# A Nanobody on a DUF402 Domain: Edits at the Interface

The target is a DUF402 domain-containing protein from Actinomycetes; the sequence shown may be one domain of it. The binder is a nanobody, a single antibody domain that reaches its target mainly through three loops, CDR1, CDR2 and CDR3.

Target sequence: MESGAAIRVEMTKWGDRPHWEYDGVYLGSDEHGEWLGFPVGTHYRRPGLDFVATFDGVTLVPAGGAAHLAAFNDERAKAAVYVDMTTPAAWEGHVLRSVDLDLDVVKLQDGTVYLDDEDEFAEHRVAYGYPDDVVAMAEASAASVLAAVTQGAAPYDGSAERWLGELALRRR

The site has three characters. A helix carries the acids D119, E120 and E123, with H124 and Y128 nearby. A greasy stretch runs through L49, F51, V52, A53 and F55, beside the basic residue R46. Between them lie more acids, D104, D116 and D117, close to the aromatic rings of Y82 and Y114.

Starting nanobody: QVQLQESGGGLVQAGGSLRLSCAASGNISRSDDIGWYRQAPGKEREFVAAIMRVMGDIYADSVKGRFTISRDNAKNTVYLQMNSLKPEDTAVYYCASSDGEYWGQGTQVTVSS

Predicted structure:
């Protein structure tokens, strides 16, 4: 996929339940994976809520089929880093699809890091019937990501700054 | 797993103020998206305000500058401060969390002219 190509993210909850949908731009790739841009003005939509972003963000689609999507936002957002535990994302043309598995790792602008939505995960694994291997994958990914974000391990070591810079240049 | 209880509704004259509370029980973390919605008789439910973990606080255009959403994590409570109330603000106000999956039972706000 070429740099600057229009893309769409379509996230669902388990069982093909609607979740977040929004449009962005393909920025490029590096050793961490593929990087997508979502500039100020991006219209984020889900059942019951939509809004227009007042911040720039980039999302890493990890190489090797990792079970998460990592968003890195500029200083105008409340969360500097927001990592969704998901099924491994897959492209269908220019549409990136994944299933949100509830668990999130959040880093706030002040550096506070935490794991979120454990109660939602516990409820949905029963109500939506997550297979045991999907549960294990989500929990393992959450633990690994929480450690990496807390320690500032790559790609949470400032690797996203290049891509936020690329996105800012493209807004012109 | 999450229960939401609204309070603070009532009758107020136009130009007045009310503060609504949404008390949460169960595990409602400080990063859960919490929103206020309202429904007037014969109308569809509409968004009012939300605390968002990524964006921060967001407001419907119709209430910007008059309403303020806030959170007290120690009390596990979200507030909606409503100032400069108008008759068109009359509605049942609901709080909700987690993609609208959990809803309170609502609190009536009536603004008289």
């Amino acid at each position: 996929m070429e740099s600057g190509a229009a893309i769409r993210v379509e996230m669902t909850k388990w069982g093909d339940r609607p979740h977040w949908e929004y449009d962005g731009v393909y920025l490029g790739s590096d050793e961490h994976g593929e990087w997508l841009g979502f500039p100020v003005g991006t219209h984020y939509r889900r059942p019951g809520l939509d809004f227009v972003a007042t911040f720039d963000g980039v999302t890493l689609v990890p190489a090797g089929g990792a079970a998460h999507l990592a968003a890195f936002n500029d200083e105008r957002a409340k969360a500097a880093v927001y990592v969704d535990m998901t099924t491994p994302a897959a492209w269908e043309g220019h549409v990136l699809r994944s299933v949100d598995l509830d668990l999130d790792v959040v880093k706030l602008q002040d550096g506070t890091v935490y794991l979120d939505d454990e109660d939602e995960f516990a409820e949905h694994r029963v109500a939506y019937g997550y297979p045991d291997d999907v549960v294990a994958m989500a929990e393992a990914s959450a633990a690994s990501v929480l450690a990496a974000v807390t320690q500032g391990a790559a790609p949470y070591d400032g690797s996203a700054e290049r891509w936020l810079g690329e996105l800012a240049l493209r807004r012109r | 797993q999450v229960q939401l209880q609204e309070s603070g509704g009532g009758l107020v004259q136009a130009g007045g103020s009310l503060r609504l509370s949404c008390a949460a029980s169960g595990n409602i973390s400080r990063s859960d998206d919490i929103g206020w919605y309202r429904q007037a008789p014969g109308k569809e439910r509409e968004f009012v305000a939300a605390i968002m973990r990524v964006m921060g606080d967001i407001y419907a255009d119709s209430v910007k500058g008059r309403f303020t959403i806030s959170r007290d994590n120690a009390k596990n409570t979200v507030y909606l401060q409503m100032n400069s109330l108008k008759p068109e603000d009359t509605a049942v106000y609901y709080c909700a969390s987690s993609d609208g999956e959990y809803w309170g039972q609502g609190t009536q706000v009536t603004v008289s002219s």

Residues are numbered sequentially along each chain. Nothing here was measured at the bench: the structures and the outcomes alike are computed by prediction models. Each mutant carries its edits on the running best, which at first is the starting nanobody.

## 1. S98Y

S98 sits in CDR3 and makes no lasting contact with the target. The edit swaps a small polar side chain for a large aromatic one.

Mutant: S98Y; predicted classification: affinity-reducing. The running best is unchanged. The model does not settle on a trustworthy placement for Y98, so no new contact can be read. Perhaps the added bulk is hard to accommodate here.

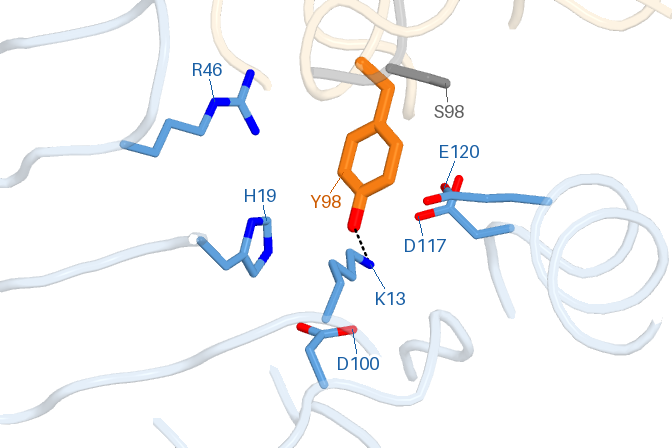
Close-up of S98Y, with the old side chain in gray, the new one in orange and target residues including R46, D117 and E120 in blue. Here and below, any dashes link polar atoms that lie close in one sampled model; the description keeps to bonds found in a majority of the models.

## 2. D33L

D33, in CDR1, forms a salt bridge with the target's R46. Leucine is similar in size but greasy and uncharged.

When D33L is modeled, the complex with the target is predicted to be destabilized, and the edit is dropped. The position of L33 is uncertain, but one thing is sure: leucine cannot form a salt bridge. Losing a negative charge beside R46 is a likely reason for the setback.

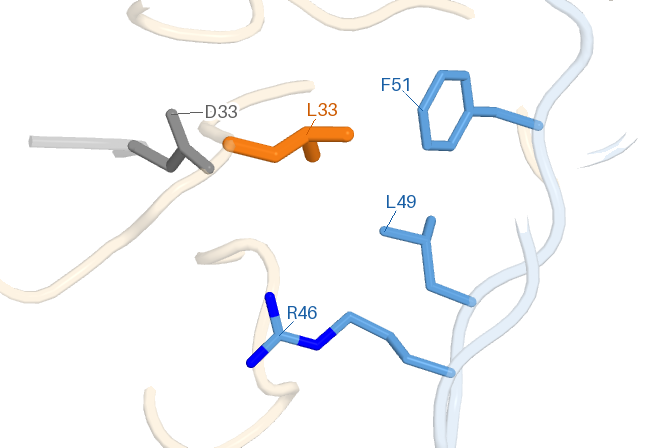
Close-up of D33L near the target's R46, L49 and F51.

## 3. R53Q

R53, in CDR2, is heavily engaged. It lies against the target's Y82, hydrogen-bonds to it, and forms salt bridges with D104, D116 and D117. Glutamine keeps a polar end but gives up the positive charge.

The predicted grip of the R53Q variant on the target neither tightens nor loosens, so the running best stays. Q53 still rests on Y82 and hydrogen-bonds to D116, while the backbone of the binder's S29 gains a hydrogen bond to D119. The polar contacts that remain may make up for the lost charge.

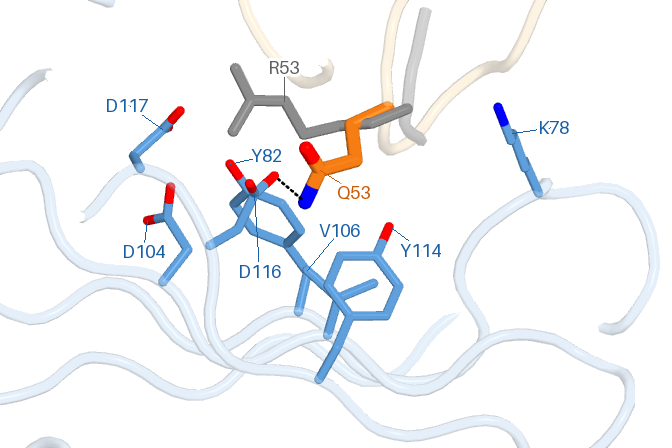
Close-up of R53Q among the target's Y82, D104, D116 and D117.

## 4. D33Y

This edit returns to D33 in CDR1 and its salt bridge with the target's R46. Tyrosine is larger and aromatic, with a polar hydroxyl but no negative charge.

With D33Y, binding is predicted to weaken, and the running best is kept. Y33 has no reliable modeled position. As with leucine, the acid's charge opposite R46 is gone, and the hydroxyl does not appear to compensate.

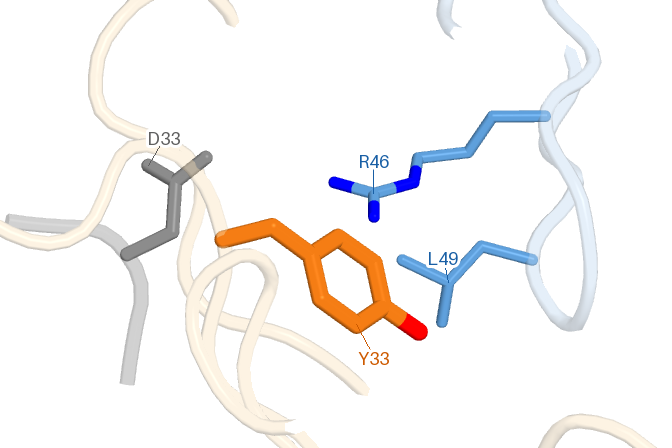
Close-up of D33Y near the target's R46 and L49.

## 5. S29R + G56T

Two edits arrive together. S29, in CDR1, just grazes the target's D116; G56, in CDR2, just grazes K78. The first becomes long and positively charged, the second slightly larger and polar.

Mutant: S29R + G56T; predicted classification: affinity-reducing. Neither edit is carried forward. Both new side chains are placed without confidence. An arginine near D116 looks sensible on charge alone, so the contacts do not explain the result, and the pair cannot show which edit is responsible.

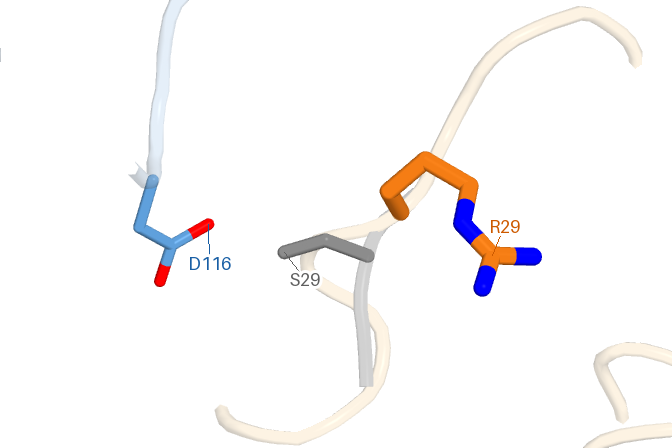
Close-up of S29R beside the target's D116, with the variant laid onto the earlier design's pose.

## 6. N27G + M55L

N27, in CDR1, hydrogen-bonds to the target's D119. M55, in CDR2, lies against F51 and F55. Glycine removes the first side chain altogether, while leucine keeps the second greasy but changes its shape.

When N27G + M55L is modeled, the complex is predicted to be destabilized, and the running best remains. Neither new residue has a dependable position. Glycine has no side chain to replace asparagine's hydrogen bond, which may contribute, but the share of each edit is unknown.

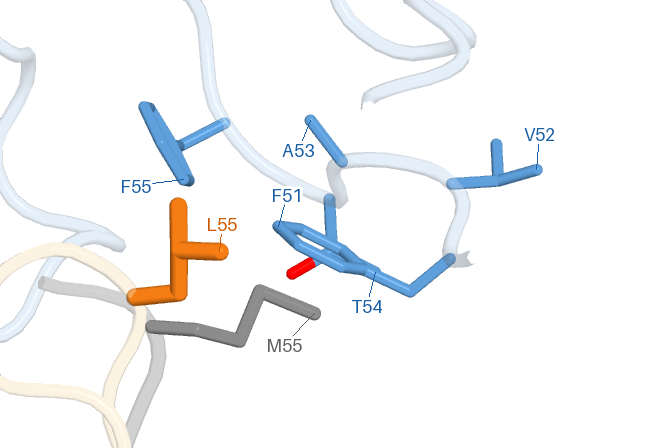
Close-up of M55L against the target's F51, V52, A53, T54 and F55.

## 7. S31T

S31, in CDR1, hydrogen-bonds to the target's D116. Threonine keeps the hydroxyl and adds a methyl group.

The S31T variant's grip on the target is predicted neither to tighten nor to loosen, and the running best stands. T31 makes no durable contact, and the salt bridge between the binder's D33 and the target's R46 also disappears from the model. The flat outcome suggests that the serine's hydrogen bond adds little.

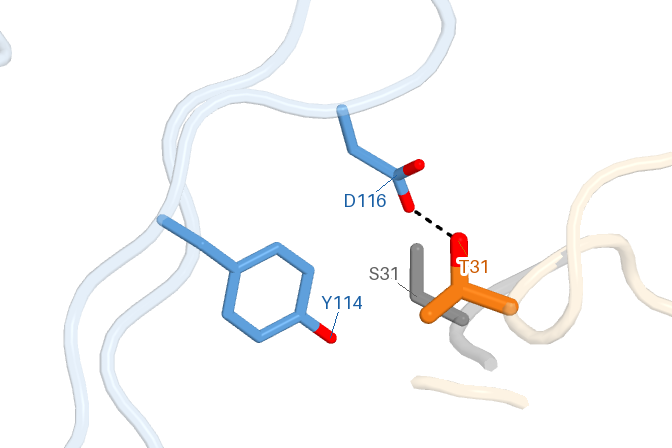
Close-up of S31T near the target's Y114 and D116.

## 8. R30D + V54D

R30, in CDR1, has no settled contact with the target. V54, in CDR2, rests on Y82, and its backbone hydrogen-bonds with the backbones of K78 and A79. Both residues become aspartate.

With R30D + V54D, binding is predicted to weaken, and neither edit is kept. The model gives no firm position for either aspartate. Placing a charge where valine met an aromatic ring is a plausible cost, as is adding negative charge to a binder facing many acids, but the two effects cannot be separated.

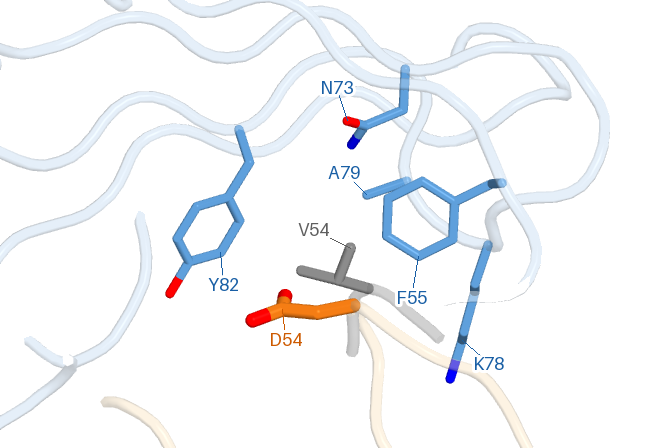
Close-up of V54D near the target's F55, K78, A79 and Y82, with the variant laid onto the earlier design's pose.

## 9. R53Y

R53 is edited again, with the same contacts as before: Y82, which it both touches and hydrogen-bonds, and salt bridges with the target's D104, D116 and D117. Tyrosine offers an aromatic ring and a hydroxyl in place of the charge.

Mutant: R53Y; predicted classification: affinity-reducing. The running best is retained. Y53 cannot be placed with confidence. Since uncharged glutamine was tolerated here, lost charge alone is a poor explanation; tyrosine may simply be a worse polar partner for the acids.

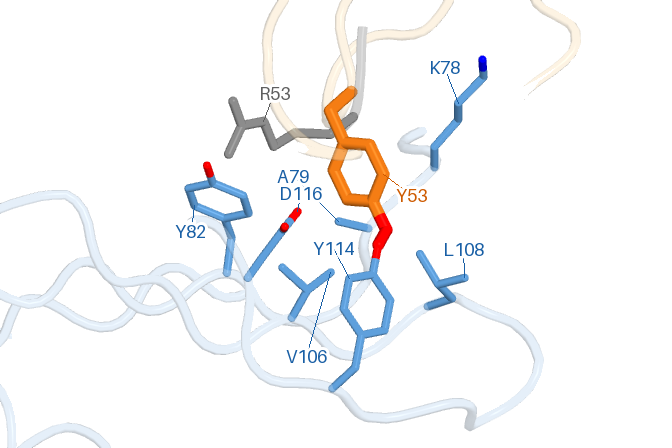
Close-up of R53Y near the target's Y82, L108, Y114 and D116.

## 10. S29A

S29, in CDR1, has only slight contact with the target's D116. Alanine removes the hydroxyl and leaves a small, nonpolar side chain.

When S29A is modeled, the complex is predicted to be unaffected, and the running best does not change. A29 makes no lasting contact. Elsewhere the binder's E101 comes to rest on H124, while D33 loses its salt bridge with R46. The serine had little contact to lose, which fits the result.

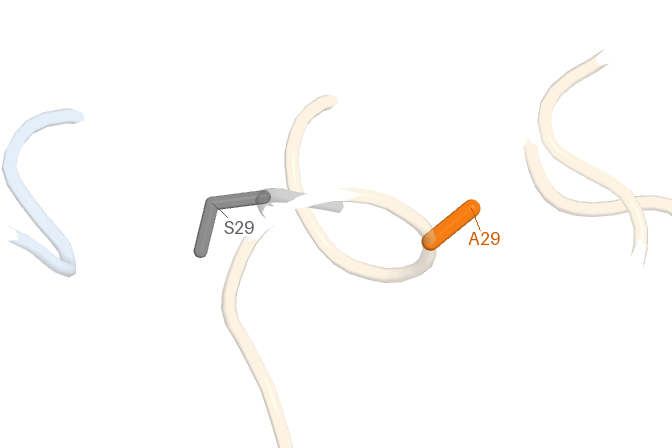
Close-up of S29A, with the old binder laid onto the new pose and no target residue close enough to be drawn.

## 11. Y102H

Y102, in CDR3, hydrogen-bonds to the target's E123. Histidine is smaller but still aromatic and polar.

The grip of the Y102H variant is predicted to hold as it was, neither tighter nor looser, so the running best is unchanged. H102 only brushes E123, while the binder's E101 gains a hydrogen bond to Y128. That new bond may offset the weaker contact at E123.

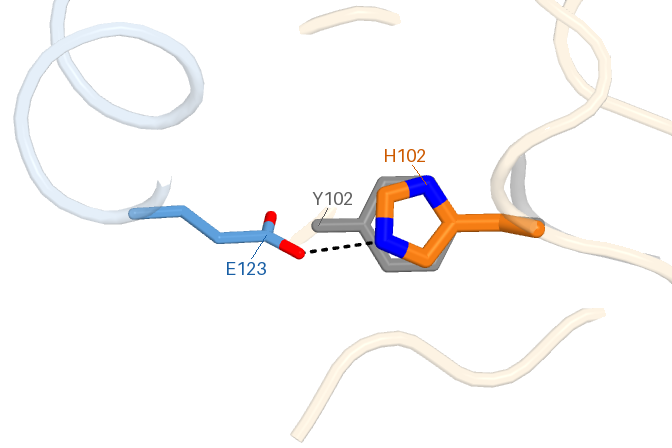
Close-up of Y102H beside the target's E123.

## 12. S98R

S98, in CDR3, still has no lasting contact with the target. Arginine is long and positively charged, and the target's acidic helix is nearby.

With S98R, binding is predicted to improve, and this mutant becomes the running best. R98 lies along E120 and forms a salt bridge with E123. The backbone of the binder's Q1 also hydrogen-bonds to E123, and E101 rests on H124. Opposite charges offer a simple reason, one that the uncharged Y98 could not supply.

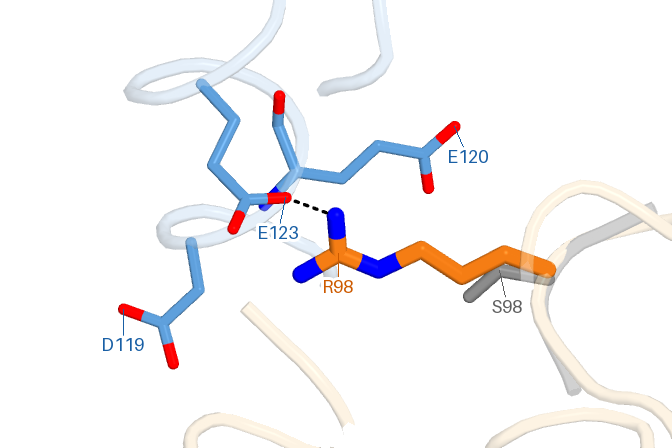
Close-up of S98R beside the target's D119, E120 and E123.

## 13. Y102K

Now on the S98R background, Y102 again hydrogen-bonds to the target's E123. Lysine replaces the aromatic ring with a flexible, positively charged chain.

Mutant: Y102K; predicted classification: affinity-neutral. The running best stays. K102 makes only marginal contact with E123. R98 gains a salt bridge with D119, D99 moves near E120, an unfavorable pairing of acids, and E101 is no longer close to E123. With R98 already serving the acidic helix, a second positive charge may add little.

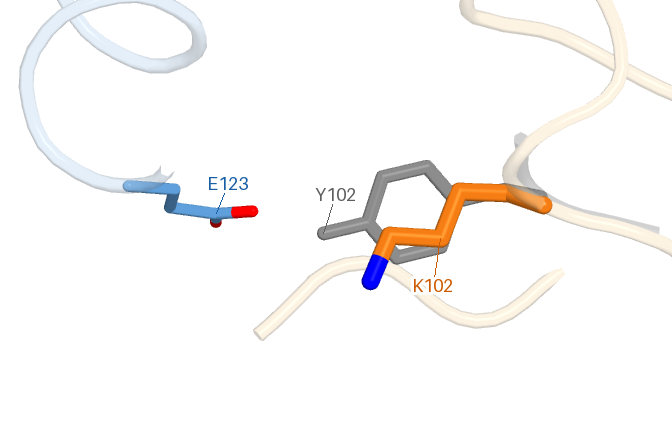
Close-up of Y102K beside the target's E123.

## 14. R53Y

The earlier edit is repeated on the S98R background. Here R53 lies against the target's Y82 and forms salt bridges with D104, D116 and D117.

When R53Y is modeled in this setting, the complex is predicted to be destabilized, and the edit is not kept. This time Y53 has a readable position, resting on L108 and hydrogen-bonding to Y114. S29 gains a hydrogen bond to D117, and R30 settles on Y114, but V54 loses its contact with F55 and its backbone hydrogen bond with A79. Tyrosine's new contacts probably do not repay the lost hold on the acids.

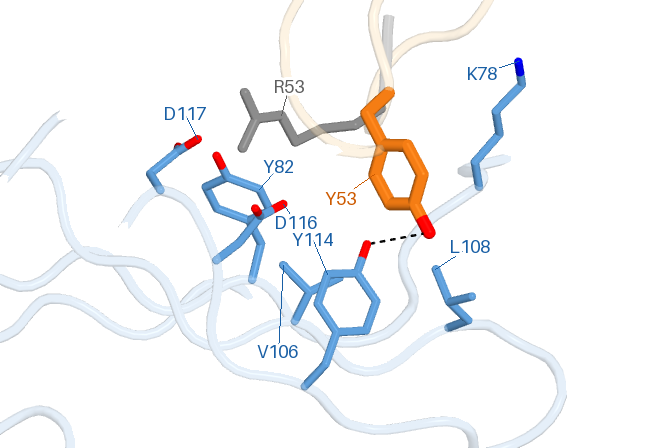
Close-up of R53Y among the target's Y82, L108, Y114, D116 and D117.

## 15. G100W

G100, in CDR3, scarcely meets the target's R46. Tryptophan replaces the smallest residue with the largest, a broad aromatic side chain.

The grip of the G100W variant on the target is predicted to tighten by a large margin, and S98R + G100W becomes the running best. W100 covers R46 and G48. There are losses too: V54 leaves F55, M55 leaves A53 and T54, and D99 sits near the like-charged E120. The large new contact surface probably outweighs them.

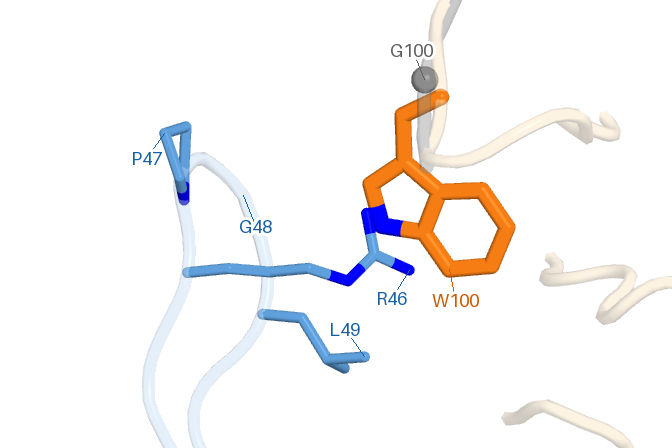
Close-up of G100W over the target's R46, P47, G48 and L49.

## 16. S31H

S31, in CDR1, now touches the target's Y114 and hydrogen-bonds to D116. Histidine is larger, aromatic and still polar.

With S31H, binding is predicted to hold steady, and the running best is kept. H31 rests on Y114 and hydrogen-bonds to it, but the bond to D116 is gone. One polar contact seems to have been traded for another.

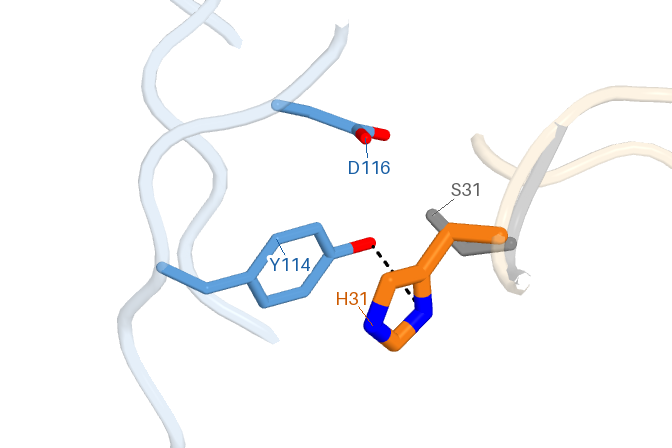
Close-up of S31H near the target's Y114 and D116.

## 17. S31H + M52L

S31H returns with a partner. S31 touches the target's Y114 and hydrogen-bonds to D116; M52, in CDR2, rests on L49. Leucine is also greasy, but branched and more compact.

Mutant: S31H + M52L; predicted classification: affinity-enhancing. Both edits are carried forward. H31 contacts Y114 as before, and L52 reaches both L49 and F51. V54 regains F55, and M55 meets V52 and A53, though I58 leaves F51. Because S31H alone was neutral on this background, the gain probably depends on M52L, whose shape may suit the greasy patch better. M52L alone is untested.

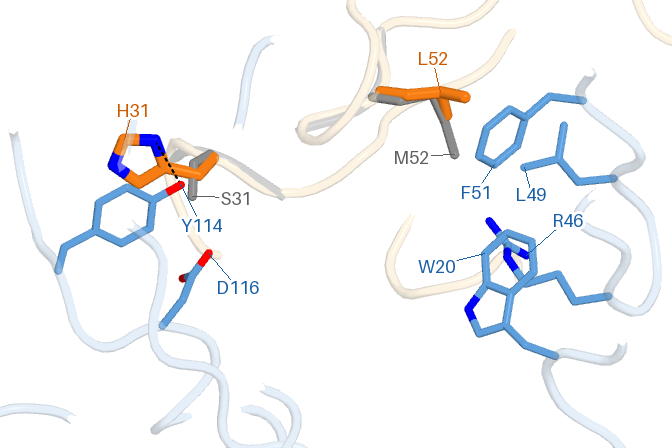
Close-up of S31H + M52L near the target's L49, F51, Y114 and D116.

## 18. V54A

V54, in CDR2, rests on the target's F55 and Y82, and its backbone hydrogen-bonds with those of K78 and A79. Alanine is a smaller nonpolar residue.

When V54A is modeled, the complex is predicted to be destabilized, and the running best stays. A54 keeps the backbone bonds and Y82 but loses F55, while I58 regains F51. The smaller side chain probably leaves too little greasy contact.

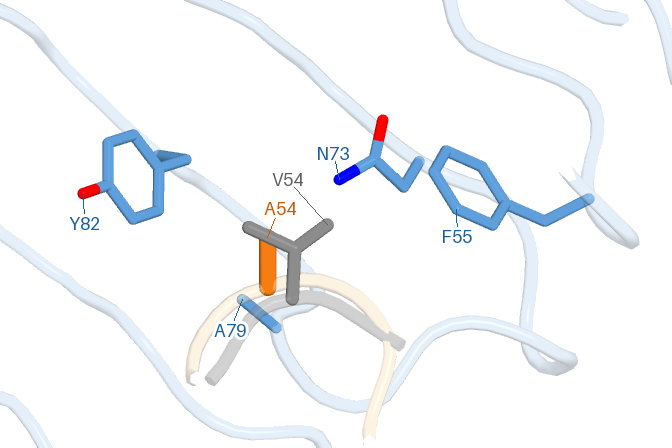
Close-up of V54A near the target's F55, A79 and Y82.

## The Final Design

The best design overall carries S31H, M52L, S98R and G100W, and its predicted binding is far better than that of the starting nanobody.

Final nanobody: QVQLQESGGGLVQAGGSLRLSCAASGNISRHDDIGWYRQAPGKEREFVAAILRVMGDIYADSVKGRFTISRDNAKNTVYLQMNSLKPEDTAVYYCASRDWEYWGQGTQVTVSS

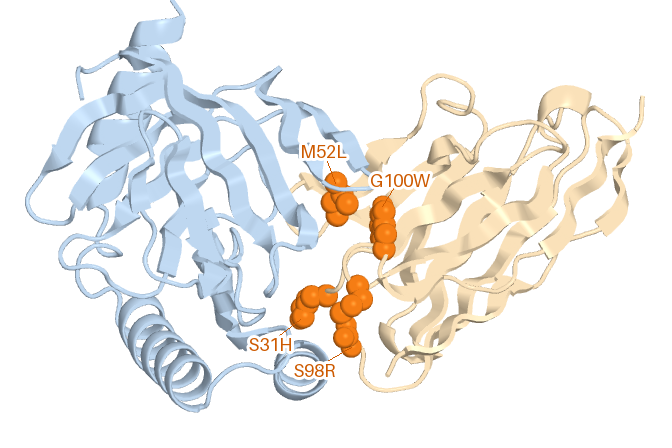
The whole final complex, with the target in pale blue, the binder in pale orange and the side chains that differ from the start as orange spheres.

## What This Target Wants from a Binder

In CDR3, the predictions favor a positive charge at position 98, where arginine meets E120 and E123 and tyrosine fails. They strongly favor a broad aromatic at position 100: tryptophan covers R46 and G48, which glycine leaves nearly bare.

In CDR2, position 52 appears to want a compact greasy residue against L49 and F51, though leucine was tried only alongside H31. Position 54 wants valine's bulk; alanine falls short, and aspartate failed in company with R30D. Methionine at 55 spans the greasy stretch from F51 to F55, but its replacement was tested only with N27G. Position 53 should keep a polar hold on the acids near Y82: arginine and glutamine serve, while tyrosine fails on two backgrounds.

In CDR1, an acid at 33 is favored over leucine or tyrosine, yet its salt bridge with R46 can vanish from the model without a predicted loss. Positions 29, 31 and 102 tolerate several small or polar choices, so they are less promising places to seek gains.

The predictions advise against trimming greasy contacts in CDR2, giving up the acid at 33, or choosing an aromatic ring where the target's acids call for charge or hydrogen bonding.